The target is a putative cell wall assembly/cell proliferation coordinating protein, KNR4-like, from Flavobacteriaceae; the chain used may be one domain of it.

Target sequence: MNLDEIITHWKKSGIKLNDASSVNEILELEEILKFKFPSSFKYLYSRINGFKDYDSNEHMFTIYPLERIKIEYFDNQNINFIPFCDYLVNSHQIGFSKLDSKIYINYITEKNFNDIVANTFEESLIEIINNSDKIY

The site combines a strand surface, with Met60, Tyr87, Ser91 and His92, and the loops around it. One loop runs from Asp53 to His59 and carries Tyr54 and two acids, Asp55 and Glu58. Others supply Leu88, Val89 and Asn90, then Tyr107 to Glu110, and finally Tyr136. It is therefore a greasy, tyrosine-rich surface with an acidic edge and exposed backbone.

The binder is a 64-residue minibinder with a proline-rich N-terminal loop and three helices. Helices 1 and 2 face the target.

Starting sequence: PPPFPEAPNLVIAANVKKFLPEFSGQVSRALLERMRKEVEELADESGLEELKEALEVLKEVLAQ

Predicted starting complex, target first:
């Protein structure tokens, strides 16, 4: 399942999606976070800007728009974690480690994150769509 | 969902009990019903009283 198929899957699932982000919005976020997003992330957000109106998939995972990524990053205790997804009422987040660009779970009550979801952003979205044990 | 740490379940319970009554007008009823189903599954699996209390808050919000 590639990124275009992932977007189609969300649309067919009835998930409301925000309109595309601009290249400038993505670049500005990179400067603010001091982090370079992988090309798969930039591709996705150039087509849709996360889920609209706090919408979620059937398992209560939501993909953040860029604006919320920024807010949640600065609300976190660990400056090395860039969240783009959460479960339910923010029980835990899924995001990038700034240290290795891999995708981890961050349990909000914990100071550090150690539970890997996937090595790449695209793989992490597939784990989320498939409701993998790795995302809990 | 599969079993996962107790601390995330307690965060869910606290957030539902404290914030959902005020936030519920900002989300669709369909989303609230999915949330109720998910919280019910977590409460059944964990046995946590805090989640059972949160489930009752969700049911009350949905009954309005």

All structures and outcomes here were computed, so each verdict is a modelled change in binding and not a laboratory result. Each candidate was compared with the working design of the moment.

### Met35Pro/Glu38Tyr

Both mutations fell in helix 2 of the binder. Met35 packed on target Met60 and Val89, while Glu38 packed on Met60, Tyr87 and Leu88 and hydrogen-bonded to Tyr87. The pair was predicted to impair binding severely, so the working design was unchanged. The model could not place either new side chain reliably. Proline fits poorly inside a helix, and tyrosine lacks glutamate's charge; either could have contributed.

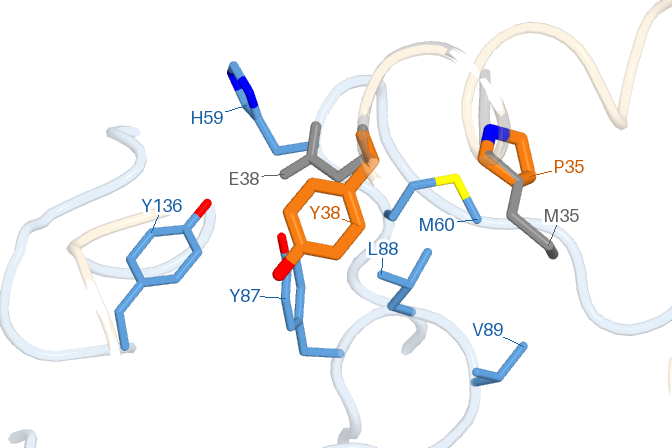
Binder mutations Met35Pro and Glu38Tyr near target Met60, Tyr87 and Val89, with the old side chain gray, the new one orange, the target's residues blue, and the variant laid onto the earlier design's pose. These views use one predicted model apiece and draw its polar contacts as dashes; some don't hold up in repeat predictions, and the text doesn't count them.

### Pro1Glu/Pro2Lys

These mutations replaced the first two loop residues of the binder. Pro1 packed on target Tyr136, and Pro2 on Asp133 and Tyr136. The candidate was less likely to bind, by the model, and was not carried forward. Neither new residue had a dependable position. A plausible reason is that charged side chains suit the face of Tyr136 less well than compact, nonpolar prolines.

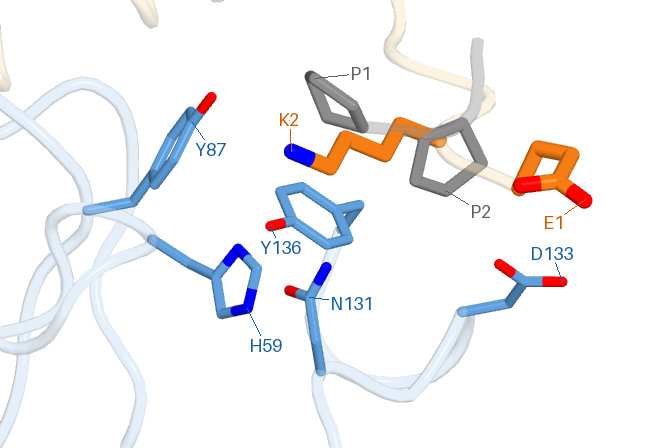
Binder mutations Pro1Glu and Pro2Lys near target Asp133 and Tyr136.

### Phe23His/Leu31Phe

Phe23, in helix 1, packed on target Tyr54; Leu31, in helix 2, packed on Met60. Changing both was predicted to boost binding by a large margin, and this candidate became the working design. His23 still packed on Tyr54, while Phe31 reached Asp55 and Ser56 as well as Met60. Elsewhere, Phe19 now packed on Tyr54 and Val89, and Asn15 hydrogen-bonded to the backbone of Asn90, although Pro5 and Pro8 lost Tyr107. The larger aromatic ring at 31 probably covered more of the loop, but the two mutations were not separated.

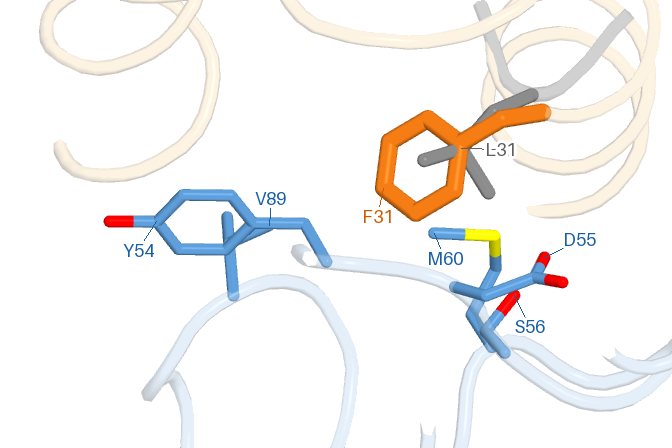
Binder mutation Leu31Phe near target Asp55, Ser56 and Met60.

### Phe4Leu/Leu42Ile

Phe4, in the N-terminal loop, packed on target Tyr87, His92 and Tyr136. Leu42, in helix 2, made only slight contact with Tyr87 and Leu88. The predicted effect of the double mutation was negative, and the working design stayed in place. Leu4 kept only faint contact with the two tyrosines and lost His92, whereas Ile42 touched the same residues as before. Loss of an aromatic ring among aromatic neighbours is the likelier cause.

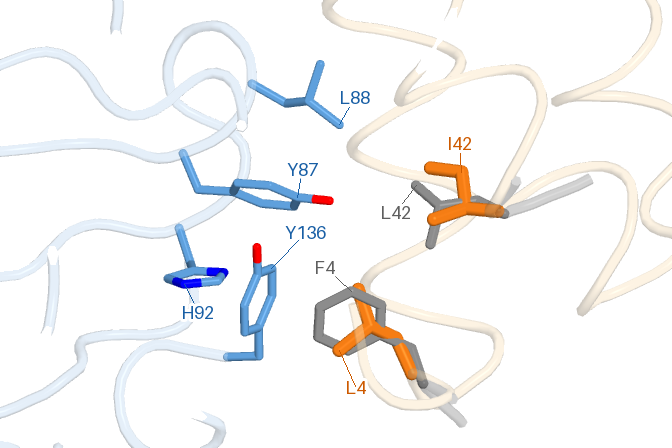
Binder mutations Phe4Leu and Leu42Ile near target Tyr87, His92 and Tyr136.

### Phe19Met/Arg34Gln

Phe19, in helix 1, packed on target Tyr54 and Val89. Arg34, in helix 2, formed a salt bridge with Asp55, hydrogen-bonded to the backbone of Ser56 and Asn57, and packed on Glu58. Together the mutations were predicted to destabilize the complex strongly, and they were dropped. The new side chains could not be placed with confidence. Glutamine has no charge with which to answer Asp55, which probably mattered, though the loss of Phe19's ring may have added to the damage.

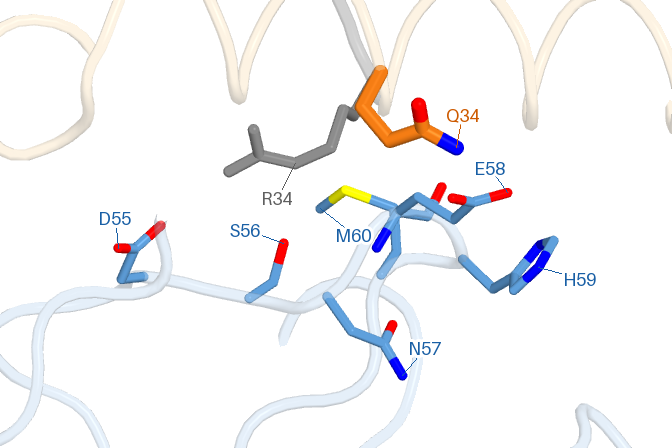
Binder mutation Arg34Gln near target Asp55, Ser56, Asn57 and Glu58, with the variant laid onto the earlier design's pose.

### Phe31Met/Arg34Lys

Here helix 2 changed at two interface positions: Phe31, which packed on target Asp55, Ser56 and Met60, and Arg34, with the same salt bridge, backbone hydrogen bonds and packing on Glu58. By the model, this candidate was much less likely to bind, and the working design was kept. Met31 packed on Tyr54 instead. Lys34 retained the salt bridge and the hydrogen bond to Ser56's backbone, but lost Asn57 and Glu58. Charge alone seemingly did not replace arginine's broader hydrogen-bonding group, though the change at 31 clouds the reading.

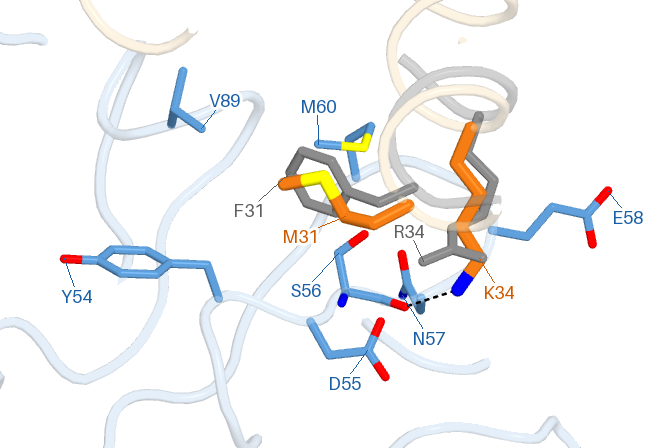
Binder mutations Phe31Met and Arg34Lys near target Tyr54, Asp55, Ser56 and Asn57.

### Phe31Leu/Glu38Leu

Phe31 packed on target Asp55, Ser56 and Met60. Glu38 packed on Met60, Tyr87 and Leu88, and hydrogen-bonded to Tyr87. Replacing both with leucine was predicted to diminish binding greatly, and the working design did not change. Neither leucine had a trustworthy placement. The likely costs were the aromatic ring at 31 and the hydrogen-bonding acid at 38, in proportions this pair cannot reveal.

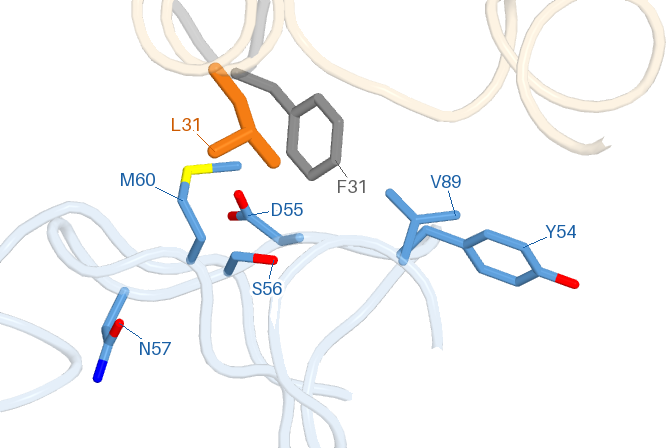
Binder mutation Phe31Leu near target Asp55, Ser56 and Met60.

### Pro1Tyr/Val27Tyr

Pro1 packed on target Tyr136 from the N-terminal loop, while Val27, in the loop between helices 1 and 2, only grazed Tyr54. The two tyrosines were predicted to impair binding heavily, so this candidate went no further. Neither tyrosine was modelled in a position that could be relied on. Both are much bulkier than the residues they replaced, and crowding is a possible explanation.

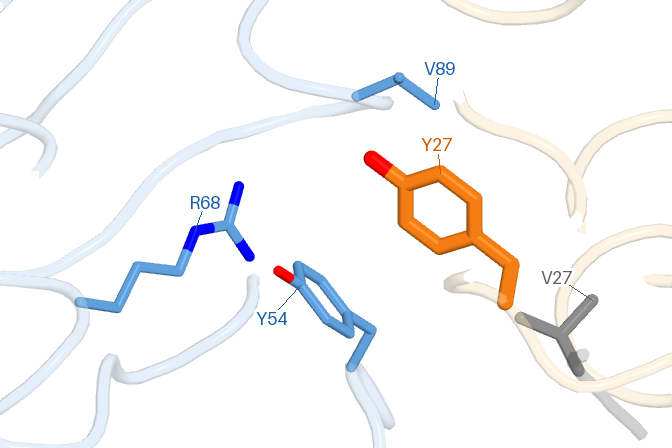
Binder mutation Val27Tyr near target Tyr54, Arg68 and Val89.

### Ile12Asn/His23Tyr

Both positions lie in helix 1. Ile12 packed on target Leu88 and Ser91, and His23 on Tyr54. The predicted effect was strongly negative, leaving the working design as it was. The model gave no reliable contacts for either replacement. Placing polar asparagine where isoleucine had met Leu88 is a reasonable suspect; the part played by Tyr23 remains unknown.

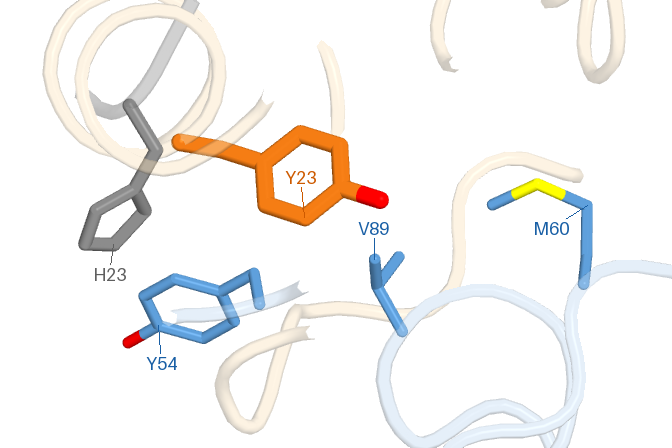
Binder mutation His23Tyr near target Tyr54, Met60 and Val89, with the variant laid onto the earlier design's pose.

### Phe31Ile/Val39Ile

Phe31 packed on target Asp55, Ser56 and Met60, whereas Val39, also in helix 2, made only marginal contact with Leu88. This combination was predicted to destabilize the complex by a wide margin and was set aside. Neither isoleucine could be positioned confidently. As isoleucine is greasy but not aromatic, the loss of Phe31's flat ring is the more probable problem.

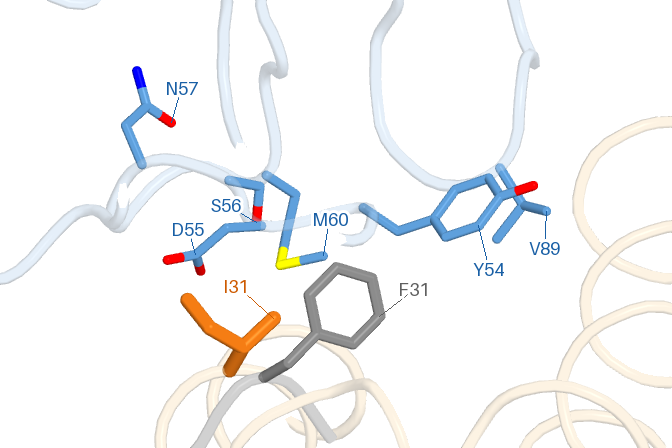
Binder mutation Phe31Ile near target Asp55, Ser56 and Met60.

### Phe19Met/Glu38His

Phe19 packed on target Tyr54 and Val89; Glu38 packed on Met60, Tyr87 and Leu88, with a hydrogen bond to Tyr87. The candidate was far less likely to bind, by the model, and the working design remained. Met19 kept Val89 but lost Tyr54. His38 preserved all of Glu38's listed contacts, and Ile12 gained Tyr87, yet Phe4 lost His92 and Arg34 lost its hydrogen bonds to the backbone of Ser56 and Asn57. Losing the ring at 19 probably hurt, and contacts at 38 alone did not make histidine an adequate substitute.

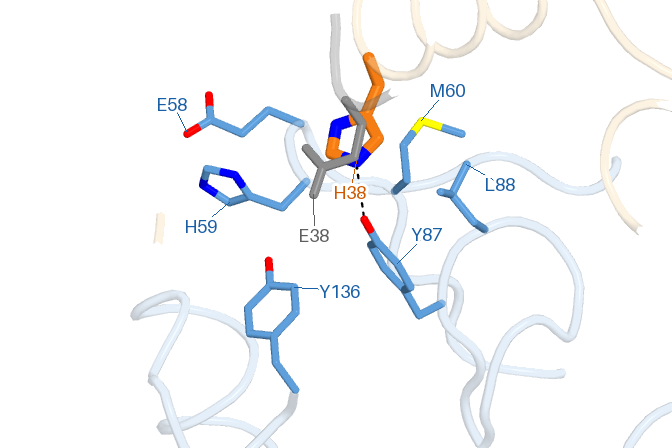
Binder mutation Glu38His near target Met60, Tyr87 and Leu88.

### Pro8His/Pro21Ala

These two helix 1 prolines had no steady contact with the target in the working design. Replacing them was predicted to improve binding by a large margin, and the result became the new working design. His8 packed on target Tyr107, while Ala21 still made no steady contact. An aromatic, polar histidine suits a tyrosine neighbour, which may explain part of the gain. Ala21 could also have helped by favouring the helix, and the pair does not settle the matter.

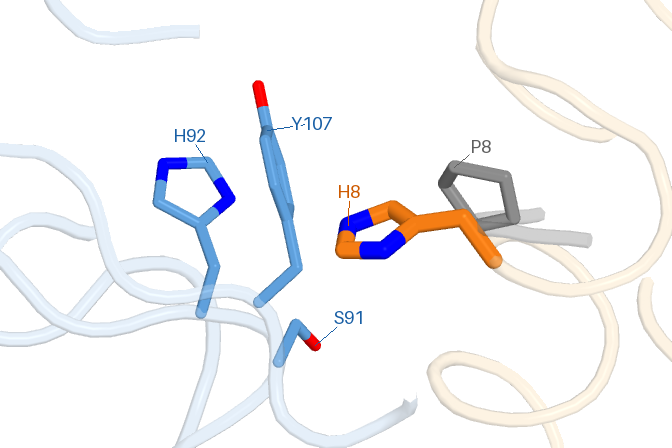
Binder mutation Pro8His near target Ser91, His92 and Tyr107.

### Glu38Asp/Leu58Val

Glu38 packed on target Met60, Tyr87 and Leu88 and hydrogen-bonded to Tyr87. Leu58, in helix 3, had no steady target contact. Together the mutations were predicted to stabilize the complex, a plain gain, and they were carried forward. Asp38 kept the hydrogen bond to Tyr87 but not the packing, and Val58 remained off the interface. His8 gained packing and a hydrogen bond to Thr109, and Val11 gained Ile108. The shorter acid evidently sufficed for Tyr87, but the source of the improvement is uncertain.

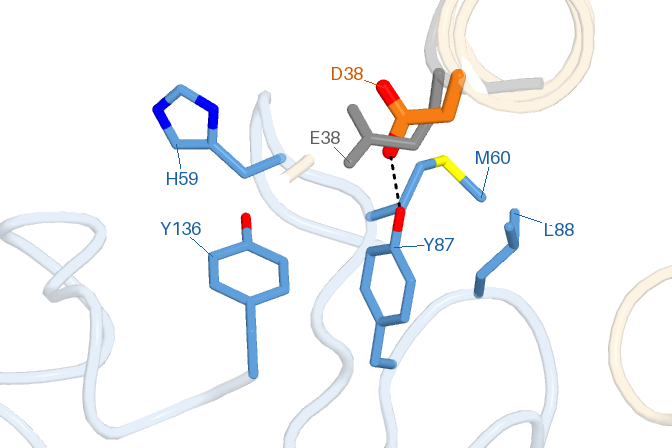
Binder mutation Glu38Asp near target Met60, Tyr87 and Leu88.

### Val16Trp/Phe19Trp

Both mutations enlarged helix 1 residues: Val16, which packed on target Leu88, and Phe19, which packed on Tyr54 and Val89. The model predicted a severe loss of binding, and the working design was retained. Trp16 had no steady contact, whereas Trp19 held both of its partners. Val11 gained Thr109, but Ile12 lost Leu88 and Asn15 lost its hydrogen bond to Asn90's backbone. Tryptophan was probably too large for the space beside Leu88.

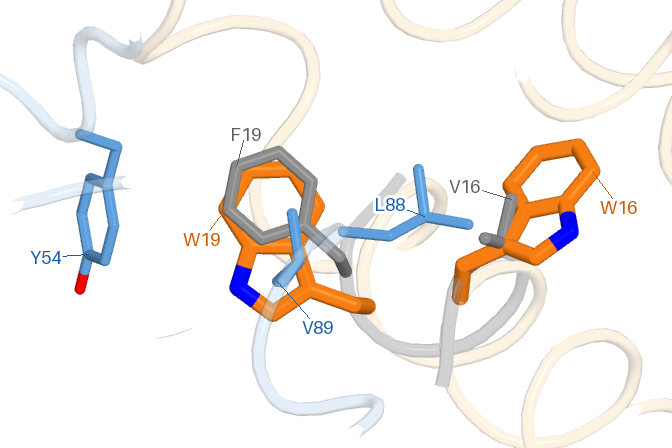
Binder mutations Val16Trp and Phe19Trp near target Tyr54, Leu88 and Val89.

### His8Ile/Phe19Trp

His8 packed on target Tyr107 and Thr109 and hydrogen-bonded to Thr109; Phe19 packed on Tyr54 and Val89. The double mutation was predicted to diminish binding, and the working design stood. Ile8 kept only Tyr107, while Trp19 touched the same residues as Phe19. Isoleucine's side chain cannot hydrogen-bond, a likely cost beside Thr109, although Trp19 may have contributed too.

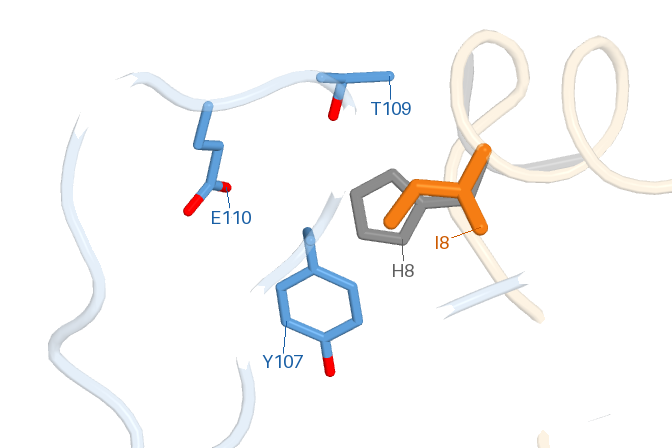
Binder mutation His8Ile near target Tyr107, Thr109 and Glu110.

### Phe19Trp/Val39Ala

Phe19 packed on target Tyr54 and Val89, and Val39 lightly touched Leu88. With both changed, the candidate was less likely to bind, by the model, and was not adopted. Trp19 kept both contacts, and Ala39 lost its slight one. Meanwhile Phe31 gained Val89 and Asp38 gained Leu88. These contacts do not explain the decline.

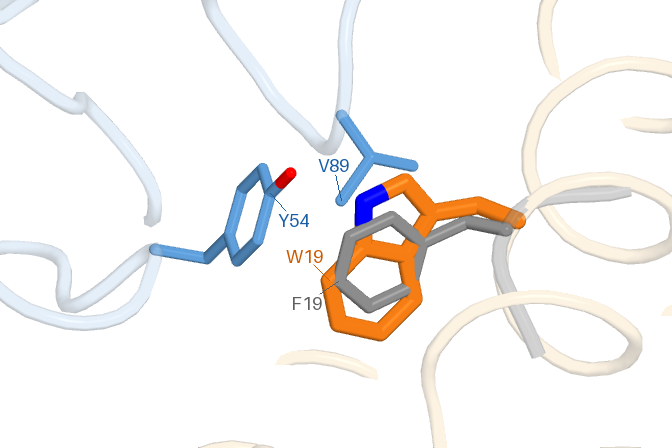
Binder mutation Phe19Trp near target Tyr54 and Val89.

### Pro1Ser/Pro2Leu

Pro1 and Pro2 both packed on target Tyr136 from the N-terminal loop. Their replacement was predicted to impair binding, and the working design was left unchanged. Ser1 had no steady contact, and Leu2 only brushed Asp133. Asp38 and Val39 each gained packing on Leu88, apparently without compensating. The loss of nonpolar cover on Tyr136 is the simplest explanation.

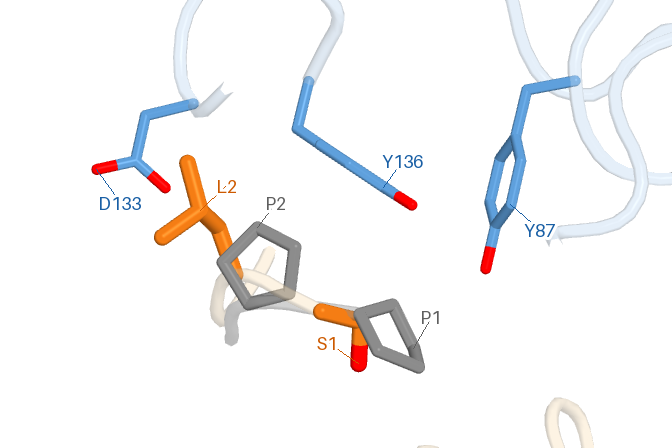
Binder mutations Pro1Ser and Pro2Leu near target Tyr87, Asp133 and Tyr136.

### Final design

The best design overall was the one reached with Glu38Asp/Leu58Val. It also carried Phe23His, Leu31Phe, Pro8His and Pro21Ala, and was predicted to bind far better than the starting design.

Final sequence: PPPFPEAHNLVIAANVKKFLAEHSGQVSRAFLERMRKDVEELADESGLEELKEALEVVKEVLAQ

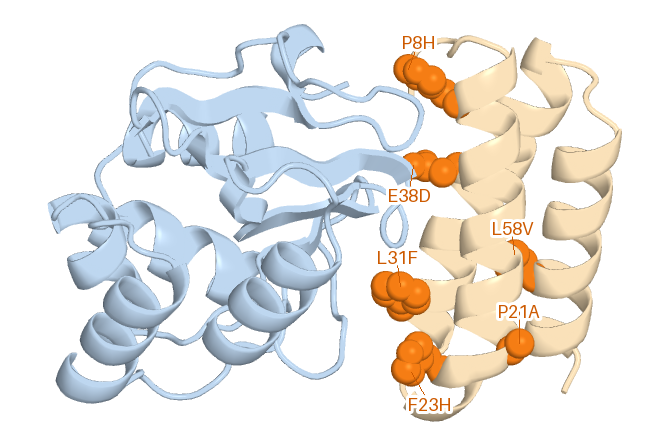
The whole final complex, with the target pale blue, the binder pale orange, and the side chains that differ from the start shown as orange spheres.

### What this target wants from a binder

The predictions favor an arginine at 34 facing Asp55 and the nearby loop backbone: both glutamine and lysine accompanied large losses, though never alone. They favor phenylalanine at 31, since methionine, leucine and isoleucine all fared much worse in pairs. Phenylalanine also looks best at 19, where methionine and tryptophan appeared only in losing candidates. At 38, a short acid that hydrogen-bonds to Tyr87 is favored; tyrosine, leucine and histidine did not serve.

Along helix 1, histidine at 8 suits Tyr107 and Thr109, and modest greasy residues at 12 and 16 suit Leu88. At the N-terminus, the predictions favor prolines at 1 and 2 against Tyr136, and phenylalanine at 4 among Tyr87, His92 and Tyr136.

What to avoid is a proline within helix 2, a polar residue in place of Ile12, oversized side chains at 16, and the loss of aromatic rings that cover the tyrosines and the Asp55 loop. Because every candidate combined two mutations, these remain tendencies, not isolated effects.